The starting design is a 63-residue minibinder that meets its target, a Leviviricetes coat protein, with two strands and a helix.

Starting design: SSSEKIYFFPFRIAKDFYIFIAIKFRNNGSSSGESSEEQEERDRRELERLVDEGIERMKREEQ

Target: MALAATQALSKDSPTDVDTNTVSYALRAADLGRSEFSVAGLTLPSAKKLTVSHETGKAGEERHLVRLDRTEVDAFGVAATVSTYVVIVRPSNTAITAAICIEEVNRLIDFLIEGGSNANVTAILNNEV

Folding the sequences together gives this model.
């Protein structure tokens, strides 16, 4: 099953009801890689989503989801924040797709806890 | 001068099943001269190294 050609991503809601979404439209698709970006921005590709899949050296599957956002200050200086999730999945049949989905959901819940984003805020304040 | 910071968070979910979250901040005011494609490849190599090292460390700690 392929990813939809448009990805509507919200900054606000952890629920099934999407509000305040920004649409990322498919711009490129290669074997094992797709790239989406927001159209109409002054700085092209300033908001980009990349999904890719690779096989690691030990034969494990690696799945990357990457969001990039570039902002430019009043002096023309650009800064980029890149956010990555890498899922490294074994070929072990005991680790089913359902288990993978459940644990991804649990990690996401940790990151967006209660809509307050307290855990992400704590992470940002504890530079490592 | 250029400034890049990466925050890297490994999570072991089960034996040989890992999730990594990373946040990278980059000030593009540097004189890197890299194309978008070159930057993406450099980021990919950096992340691959961090993932490989994270897996090896977690495996060692399990013994």
């Amino acid at each position: 099953m392929a990813l939809a050609a448009t990805q509507a991503l919200s900054k606000d809601s952890p629920t099934d009801v999407d509000t305040n979404t920004v649409s990322y439209a498919l711009r490129a698709a290669d074997l094992g890689r797709s790239e989406f970006s927001v159209a109409g921005l002054t700085l092209p590709s300033a908001k980009k989503l990349t999904v890719s899949h690779e096989t690691g050296k030990a034969g494990e599957e690696r799945h990357l989801v990457r969001l990039d956002r570039t902002e430019v200050d009043a002096f023309g200086v650009a800064a980029t924040v890149s956010t990555y999730v890498v899922i490294v999945r074994p070929s072990n049949t005991a680790i089913t797709a359902a288990i993978c989905i459940e644990e991804v959901n649990r990690l996401i819940d940790f990151l967006i806890e209660g809509g307050s984003n307290a855990n992400v805020t704590a992470i940002l304040n504890n530079e490592v | 001068s250029s400034s890049e910071k990466i925050y890297f968070f490994p999570f072991r979910i089960a034996k040989d099943f890992y999730i990594f979250i990373a946040i990278k901040f980059r000030n593009n005011g540097s004189s890197s001269g890299e194309s978008s494609e070159e930057q993406e490849e450099r980021d990919r190599r950096e992340l691959e190294r961090l993932v490989d090292e994270g897996i090896e460390r977690m495996k060692r700690e399990e013994q």

The binder's second strand and the following loop pair, backbone to backbone, with target residues Ala78 to Val88. Side chains from both binder strands reach the target's helices, while the binder's helix lies across the target's sheet.

All structures and changes in binding here come from computation, not measurement. Each design edits the incumbent, the best binder so far, and its edits carry forward only if it takes over. Edited residues belong to the binder, and their contact partners to the target.

## Design 1

Q: Does Asp16→Gly + Ala22→Gln weaken or strengthen predicted association with the target? Asp16 grazes target Val88, Arg89 and Pro90, while Ala22 rests on Tyr84 and pairs with its backbone.

A: It does neither, so the starting design stays. Gly16 and Gln22 make much the same contacts as their predecessors, although binder Phe17 slips off target Pro90.

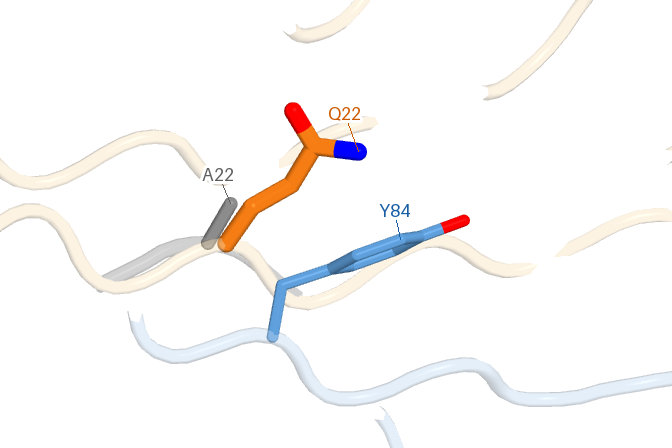
Ala22→Gln beside target Tyr84, with the old side chain gray, the new one orange and the target blue. Each close-up shows one of several predicted models, with close polar atoms joined by dashes; the description keeps to bonds found in a majority of the models.

## Design 2

Q: Can Asp16→Gly + Glu48→Trp be regarded as beneficial for engaging the target? Asp16 skims target Val88 to Pro90, and Glu48, on the binder's helix, hardly reaches Arg62.

A: Yes, it is predicted to be beneficial, and becomes the incumbent. Trp48 lies against target Glu54, Arg62, Leu64 and Val86 and hydrogen-bonds to Glu54. Its broad ring plausibly covers underused surface, though Gly16 may contribute without adding contacts.

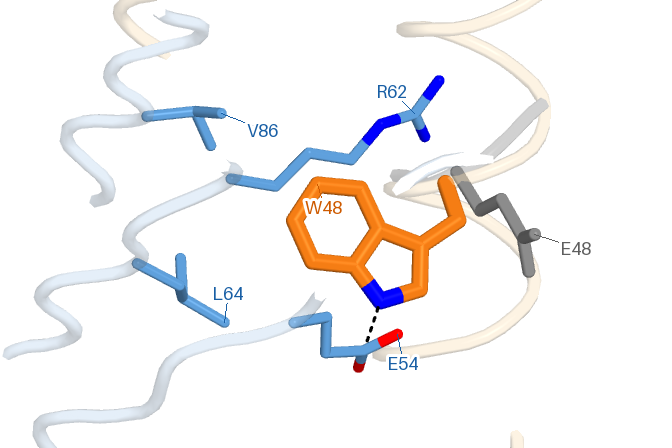
Glu48→Trp among target Glu54, Arg62, Leu64 and Val86.

## Design 3

Q: Does Ala14→Val + Trp48→Arg favour binding or disfavour it? Ala14 brushes target Ile95, and Trp48 covers the patch around Leu64.

A: It disfavours predicted binding. Val14 gains nothing, while Arg48 trades the ring's packing for a salt bridge to target Glu54. Binder Glu40 and Arg44 also lose their bridges to target Lys48 and Glu54. The new charge pair seems poor compensation.

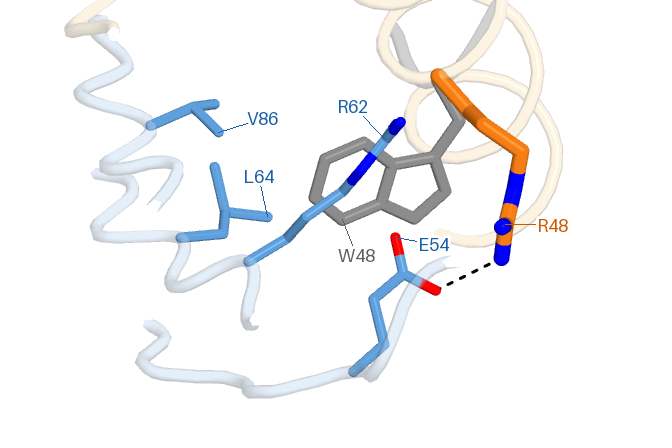
Trp48→Arg with target Glu54, Arg62, Leu64 and Val86.

## Design 4

Q: In what direction, if any, would Phe11→Pro + Phe25→Met move binding? These strand phenylalanines rest on target Leu107 and Val81, respectively.

A: Sharply downward in the prediction, with no reliable placement of the binder. Proline lacks the backbone hydrogen used in strand pairing and may disrupt the first strand, but the edits cannot be separated.

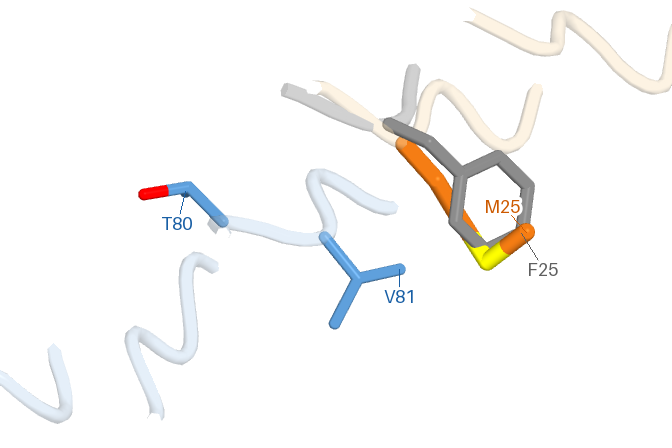
Phe25→Met near target Thr80 and Val81.

## Design 5

Q: What happens to binding with Phe11→Asp + Phe25→Pro, which replaces the same rings on target Leu107 and Val81?

A: It likely goes far down, and the modelled complex is uncertain. Aspartate would bring charge to a hydrophobic contact, and proline could distort the pairing strand.

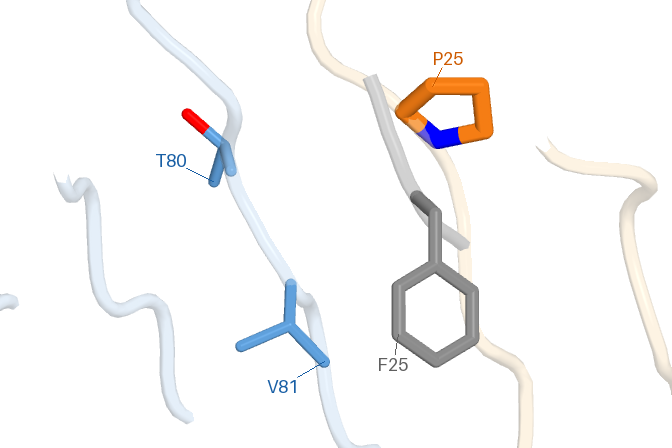
Phe25→Pro near target Thr80 and Val81.

## Design 6

Q: Does Leu47→Phe + Trp48→Tyr weaken or strengthen association? From the helix, Leu47 touches target Leu64, Tyr84 and Val86, and Trp48 covers the adjoining patch.

A: It weakens predicted association. Both new rings keep the old packing partners, but Tyr48 lacks the hydrogen bond to target Glu54. Touching the same residues may not mean fitting them equally well.

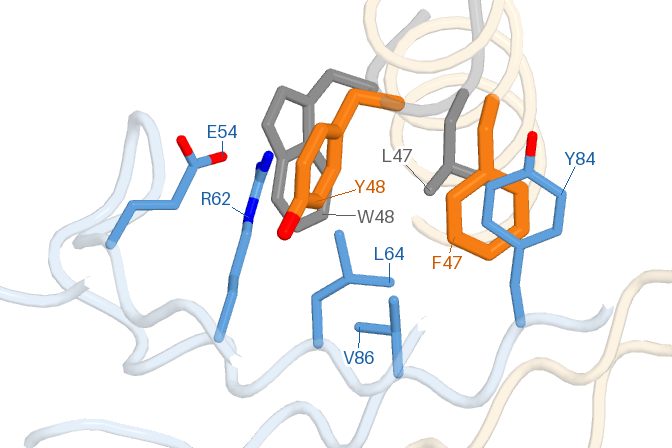
Leu47→Phe + Trp48→Tyr with target Glu54, Arg62, Leu64, Tyr84 and Val86.

## Design 7

Q: Can Gly16→Ser + Asp43→Val be regarded as beneficial? Gly16 sits in a loop beside target Pro90, and Asp43 forms a salt bridge from the helix to Arg66.

A: No, it is predicted to be highly detrimental, leaving no dependable bound structure. Valine cannot pair with arginine's charge, which may explain part of the loss.

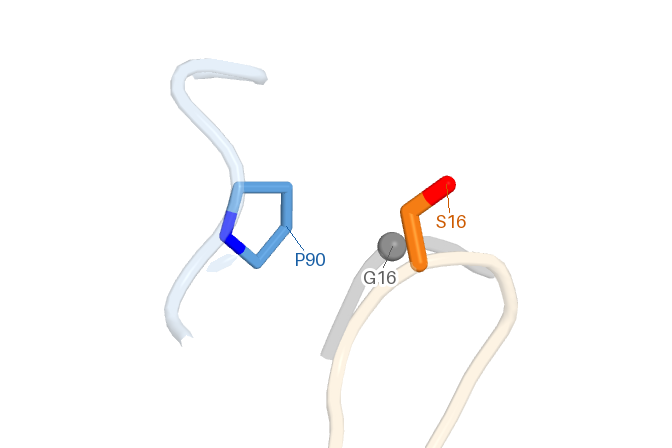
Gly16→Ser beside target Pro90.

## Design 8

Q: Does Gly16→Tyr + Trp48→Val favour binding or disfavour it? Gly16 has only glancing contact near target Pro90, whereas Trp48 spans Glu54, Arg62, Leu64 and Val86.

A: It strongly disfavours computed binding, and the binder's position is unresolved. Valine is probably too short to span that patch, and tyrosine may strain the loop.

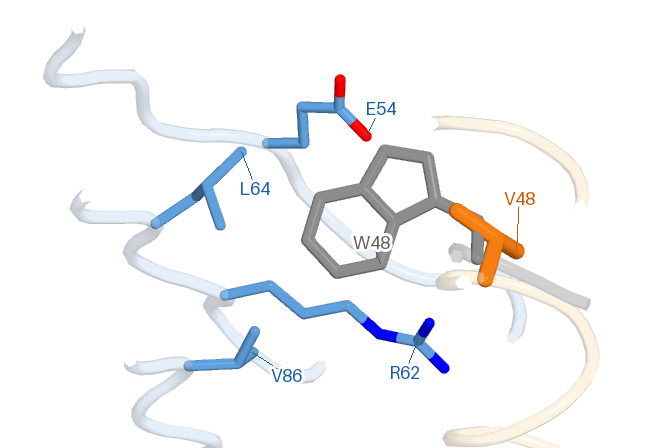
Trp48→Val with target Glu54, Arg62, Leu64 and Val86.

## Design 9

Q: In what direction, if any, would Phe17→Tyr + Trp48→Phe move binding? Phe17, on the second strand, nestles among target Val88, Pro90, Ile95, Cys100 and Glu103. Trp48 covers the Leu64 patch and bonds to Glu54.

A: Downward, by prediction. Tyr17 gains target Ile87 but loses Glu103, while Phe48 keeps the packing without the hydrogen bond. Either the smaller ring at 48 or a hydroxyl in mostly nonpolar surroundings could be responsible.

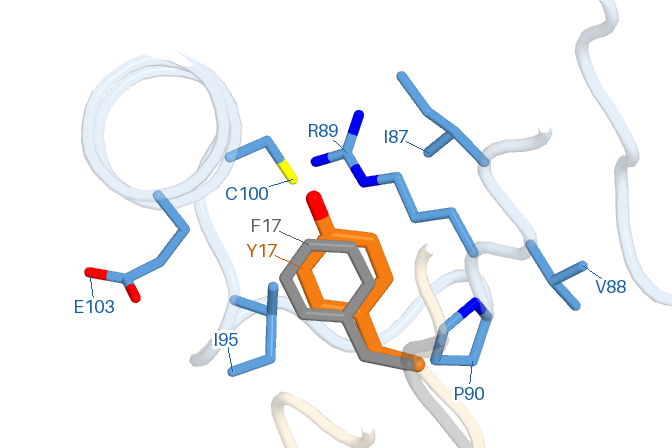
Phe17→Tyr amid target Ile87, Val88, Pro90, Ile95, Cys100 and Glu103.

## Design 10

Q: What happens to binding with Phe17→Ile + Arg26→Gln + Asn28→Gly? Phe17 lies against target Pro90 and Ile95. Arg26 pairs with the backbone of Thr80, near the like-charged Arg66, and Asn28 with that of Ala78.

A: It likely falls steeply, and no trustworthy arrangement emerges. Lost aromatic packing or a looser loop may outweigh any relief from charge repulsion.

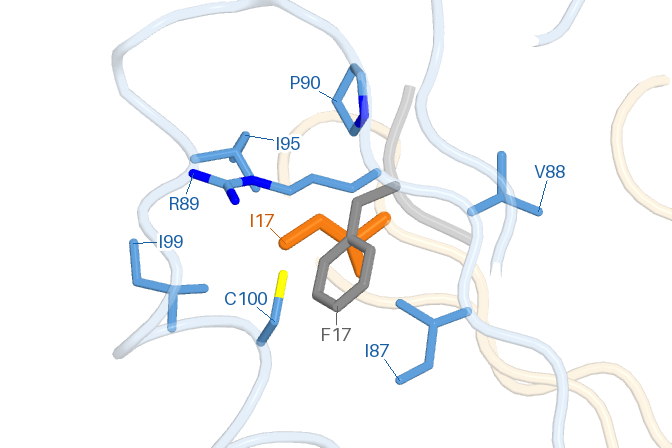
Phe17→Ile near target Ile87, Pro90, Ile95, Ile99 and Cys100.

## Design 11

Q: Does Ile13→Glu + Trp48→Gln weaken or strengthen association? Ile13, on the first strand, leans on target Glu103, and Trp48 on the Leu64 patch.

A: It greatly weakens predicted association, with no clear docking position. Glu13 would face a like charge, and glutamine probably cannot replace tryptophan's broad surface.

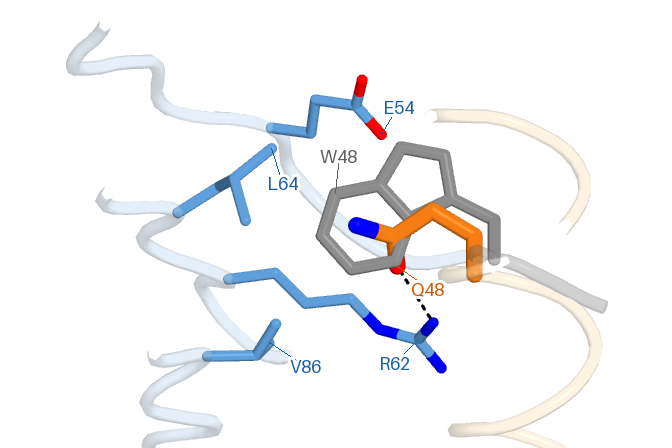
Trp48→Gln with target Glu54, Arg62, Leu64 and Val86.

## Design 12

Q: Can Ala22→Pro + Arg44→Glu be regarded as beneficial? Ala22 pairs with the backbone of target Tyr84, and Arg44, on the helix, forms a salt bridge to Glu54.

A: No, it is computed to be severely detrimental, and its contacts cannot be read reliably. Proline could interrupt the strand pairing, while the effect of the charge reversal cannot be judged from this design alone.

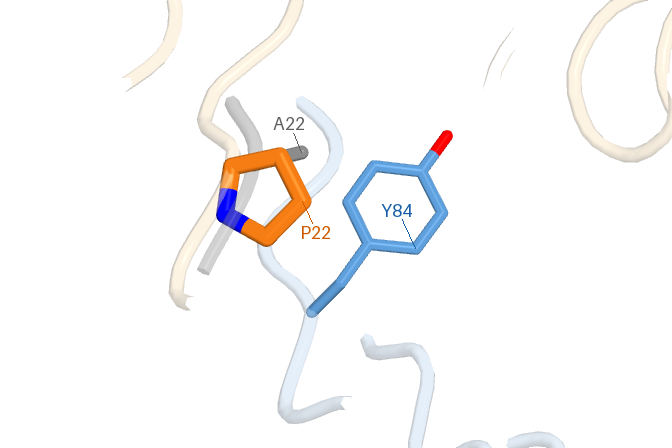
Ala22→Pro beside target Tyr84.

## Design 13

Q: Does Phe17→Leu + Ile19→Pro favour binding or disfavour it? Phe17 occupies the site around target Ile95, and Ile19 meets Val104 and Leu107.

A: It heavily disfavours predicted binding, and the binder finds no convincing seat. Proline again enters the pairing strand and may deform it, while leucine offers less surface than phenylalanine.

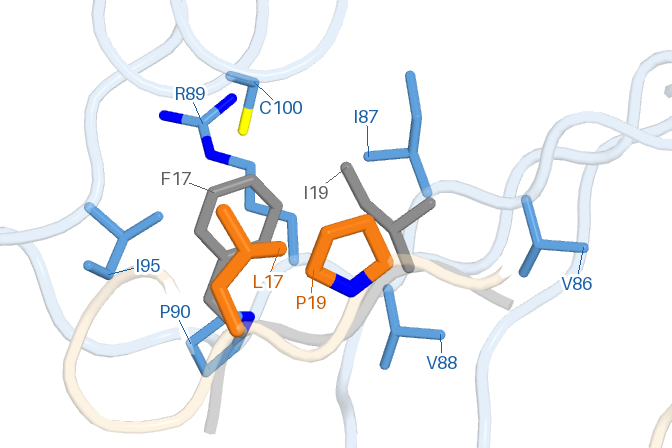
Phe17→Leu + Ile19→Pro near target Val86 to Pro90, Ile95 and Cys100.

## Design 14

Q: In what direction, if any, would Ala22→Gln + Arg44→Glu move binding? Ala22 lies on target Tyr84, and Arg44 pairs with Glu54.

A: Upward in the prediction, making this the incumbent. Gln22 keeps the Tyr84 contacts, while Glu44 bridges to target Arg33 and Arg66 and touches Leu64. Binder Leu47 leaves Leu64, and Trp48 loses its hydrogen bond, which therefore seems dispensable.

The new salt bridges are a plausible cause, since Gln22 brings no evident gain in design 1. Design 12 differs from this one only at position 22, which ties its failure to proline.

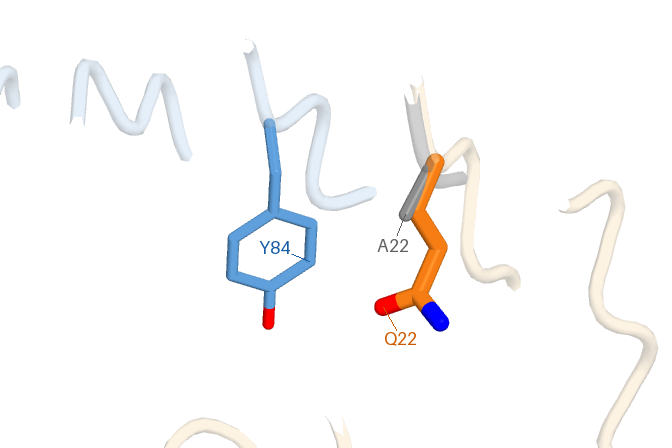
Ala22→Gln beside target Tyr84.

## Design 15

Q: What happens to binding with Ile13→Lys + Leu47→Phe? Ile13 contacts target Glu103, and Leu47 contacts Tyr84 and Val86.

A: It likely goes down. Lys13 adds a salt bridge to Glu103 and Phe47 reaches Leu64, but binder Asp43 loses its bridge to Arg66 and binder Val51 leaves Val86. As may also happen in design 6, the larger ring could disturb how the helix sits.

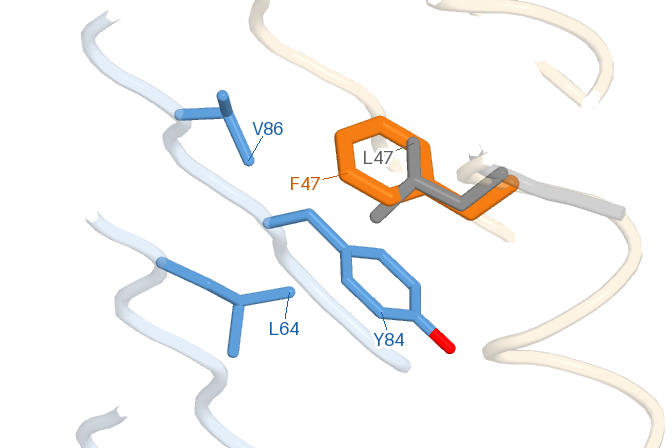
Leu47→Phe with target Leu64, Tyr84 and Val86.

## Design 16

Q: Does Phe11→Asp + Asn28→Lys weaken or strengthen association? Phe11 rests on target Leu107, while Asn28 pairs with Ala78 and hydrogen-bonds to Thr80.

A: It weakens modelled association greatly. Asp11 makes no lasting contact, and Lys28 holds Ala78 but not Thr80. Binder Phe20 also loses its packing on Val86 and Val88, and Asp43 its salt bridge, suggesting that local losses loosen the wider interface.

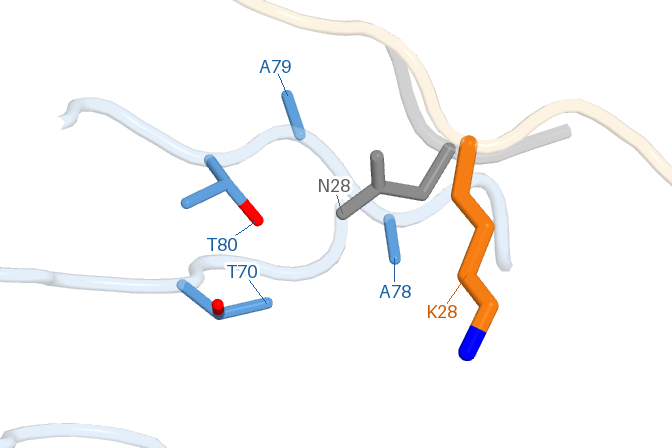
Asn28→Lys near target Thr70, Ala78, Ala79 and Thr80.

## Design 17

Q: Can Phe17→Val + Phe20→Ile + Gln22→Arg be regarded as beneficial? Along the second strand, Phe17 meets the target's Ile95 site, Phe20 covers Val86 and Val88, and Gln22 lies on Tyr84.

A: No, it is predicted to be very detrimental, with no well-defined complex. Removing both rings may leave gaps, and Arg22 adds positive charge to a sheet already bearing target arginines.

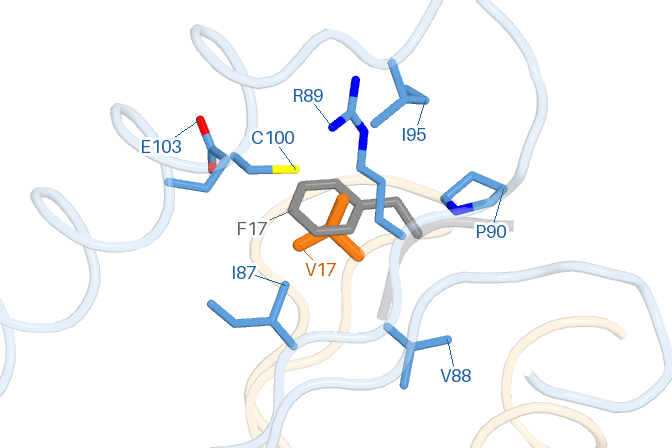
Phe17→Val amid target Ile87 to Pro90, Ile95, Cys100 and Glu103.

## Design 18

Q: Does Ile13→Phe + Gln22→Met + Phe25→Ile favour binding or disfavour it? Ile13 touches target Glu103, Gln22 touches Tyr84, and Phe25 touches Val81 and Leu124.

A: It favours predicted binding and takes over as incumbent. The new residues keep those partners except Leu124. Elsewhere, binder Ile19 gains target Ile87 and Leu47 regains Leu64, while Ile55 leaves Val88. The nonpolar side chains may fit together better, but the contacts single out no edit.

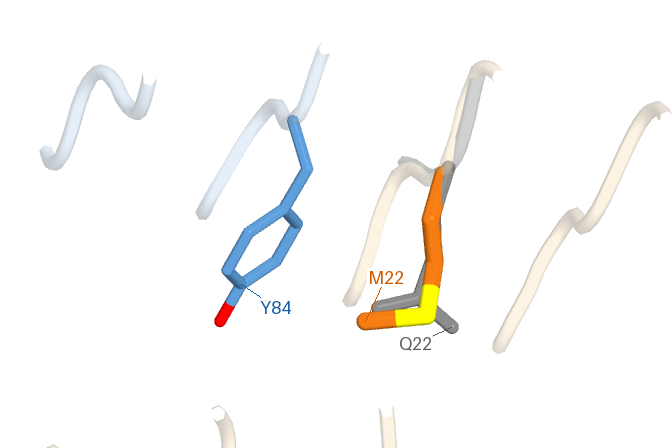
Gln22→Met beside target Tyr84.

## Design 19

Q: In what direction, if any, would Phe11→Ala + Tyr18→Arg + Leu47→Glu move binding? Phe11 meets target Leu107, Tyr18 pairs with and covers Val88, and Leu47 sits on Leu64, Tyr84 and Val86.

A: Far downward by prediction, with the binding geometry in doubt. Shrinking one hydrophobic contact and putting charges at the others probably undermines packing on both faces of the sheet.

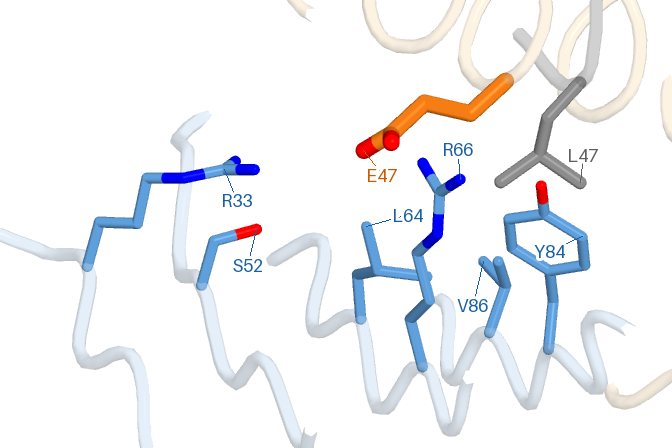
Leu47→Glu, laid onto the earlier design's pose, near target Arg33, Leu64, Arg66, Tyr84 and Val86.

## What the target wants

Design 18 is the best overall, with far better predicted binding than the start. It carries Ile13→Phe + Asp16→Gly + Ala22→Met + Phe25→Ile + Arg44→Glu + Glu48→Trp.

Final sequence: SSSEKIYFFPFRFAKGFYIFIMIKIRNNGSSSGESSEEQEERDERELWRLVDEGIERMKREEQ

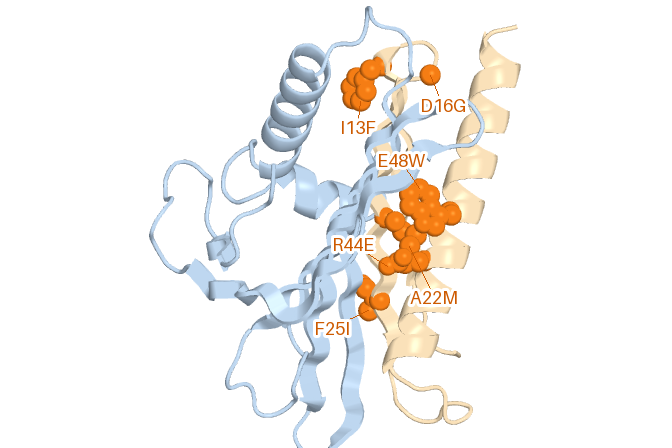
The final complex, with the target pale blue, the binder pale orange and side chains that differ from the start as orange spheres.

The predictions favour a binder that extends the target's sheet, pairing the backbone of binder positions 18 to 28 with target Val88 to Ala78. Toward the target's helices they favour hydrophobic side chains: Phe11 on target Leu107, Phe17 by Pro90 and Ile95, and Ile19 on Val104 and Leu107. Binder Tyr18 and Phe20 cover the sheet's valines. Binder Phe13, Met22 and Ile25 are supported only as a group.

On the binder's helix, the preferred pattern is leucine at 47 and tryptophan at 48 over target Leu64 and Val86. Around them, acidic residues at 40, 43, 44 and 52 meet target Lys48, Arg33, Arg66 and Arg62.

Although the edits come in combinations, the predictions argue against proline in either strand, small or charged replacements for the hydrophobic anchors, phenylalanine at 47, and giving up binder Phe17, Asp43 or Trp48. An added salt bridge appears useful only when the surrounding packing largely survives.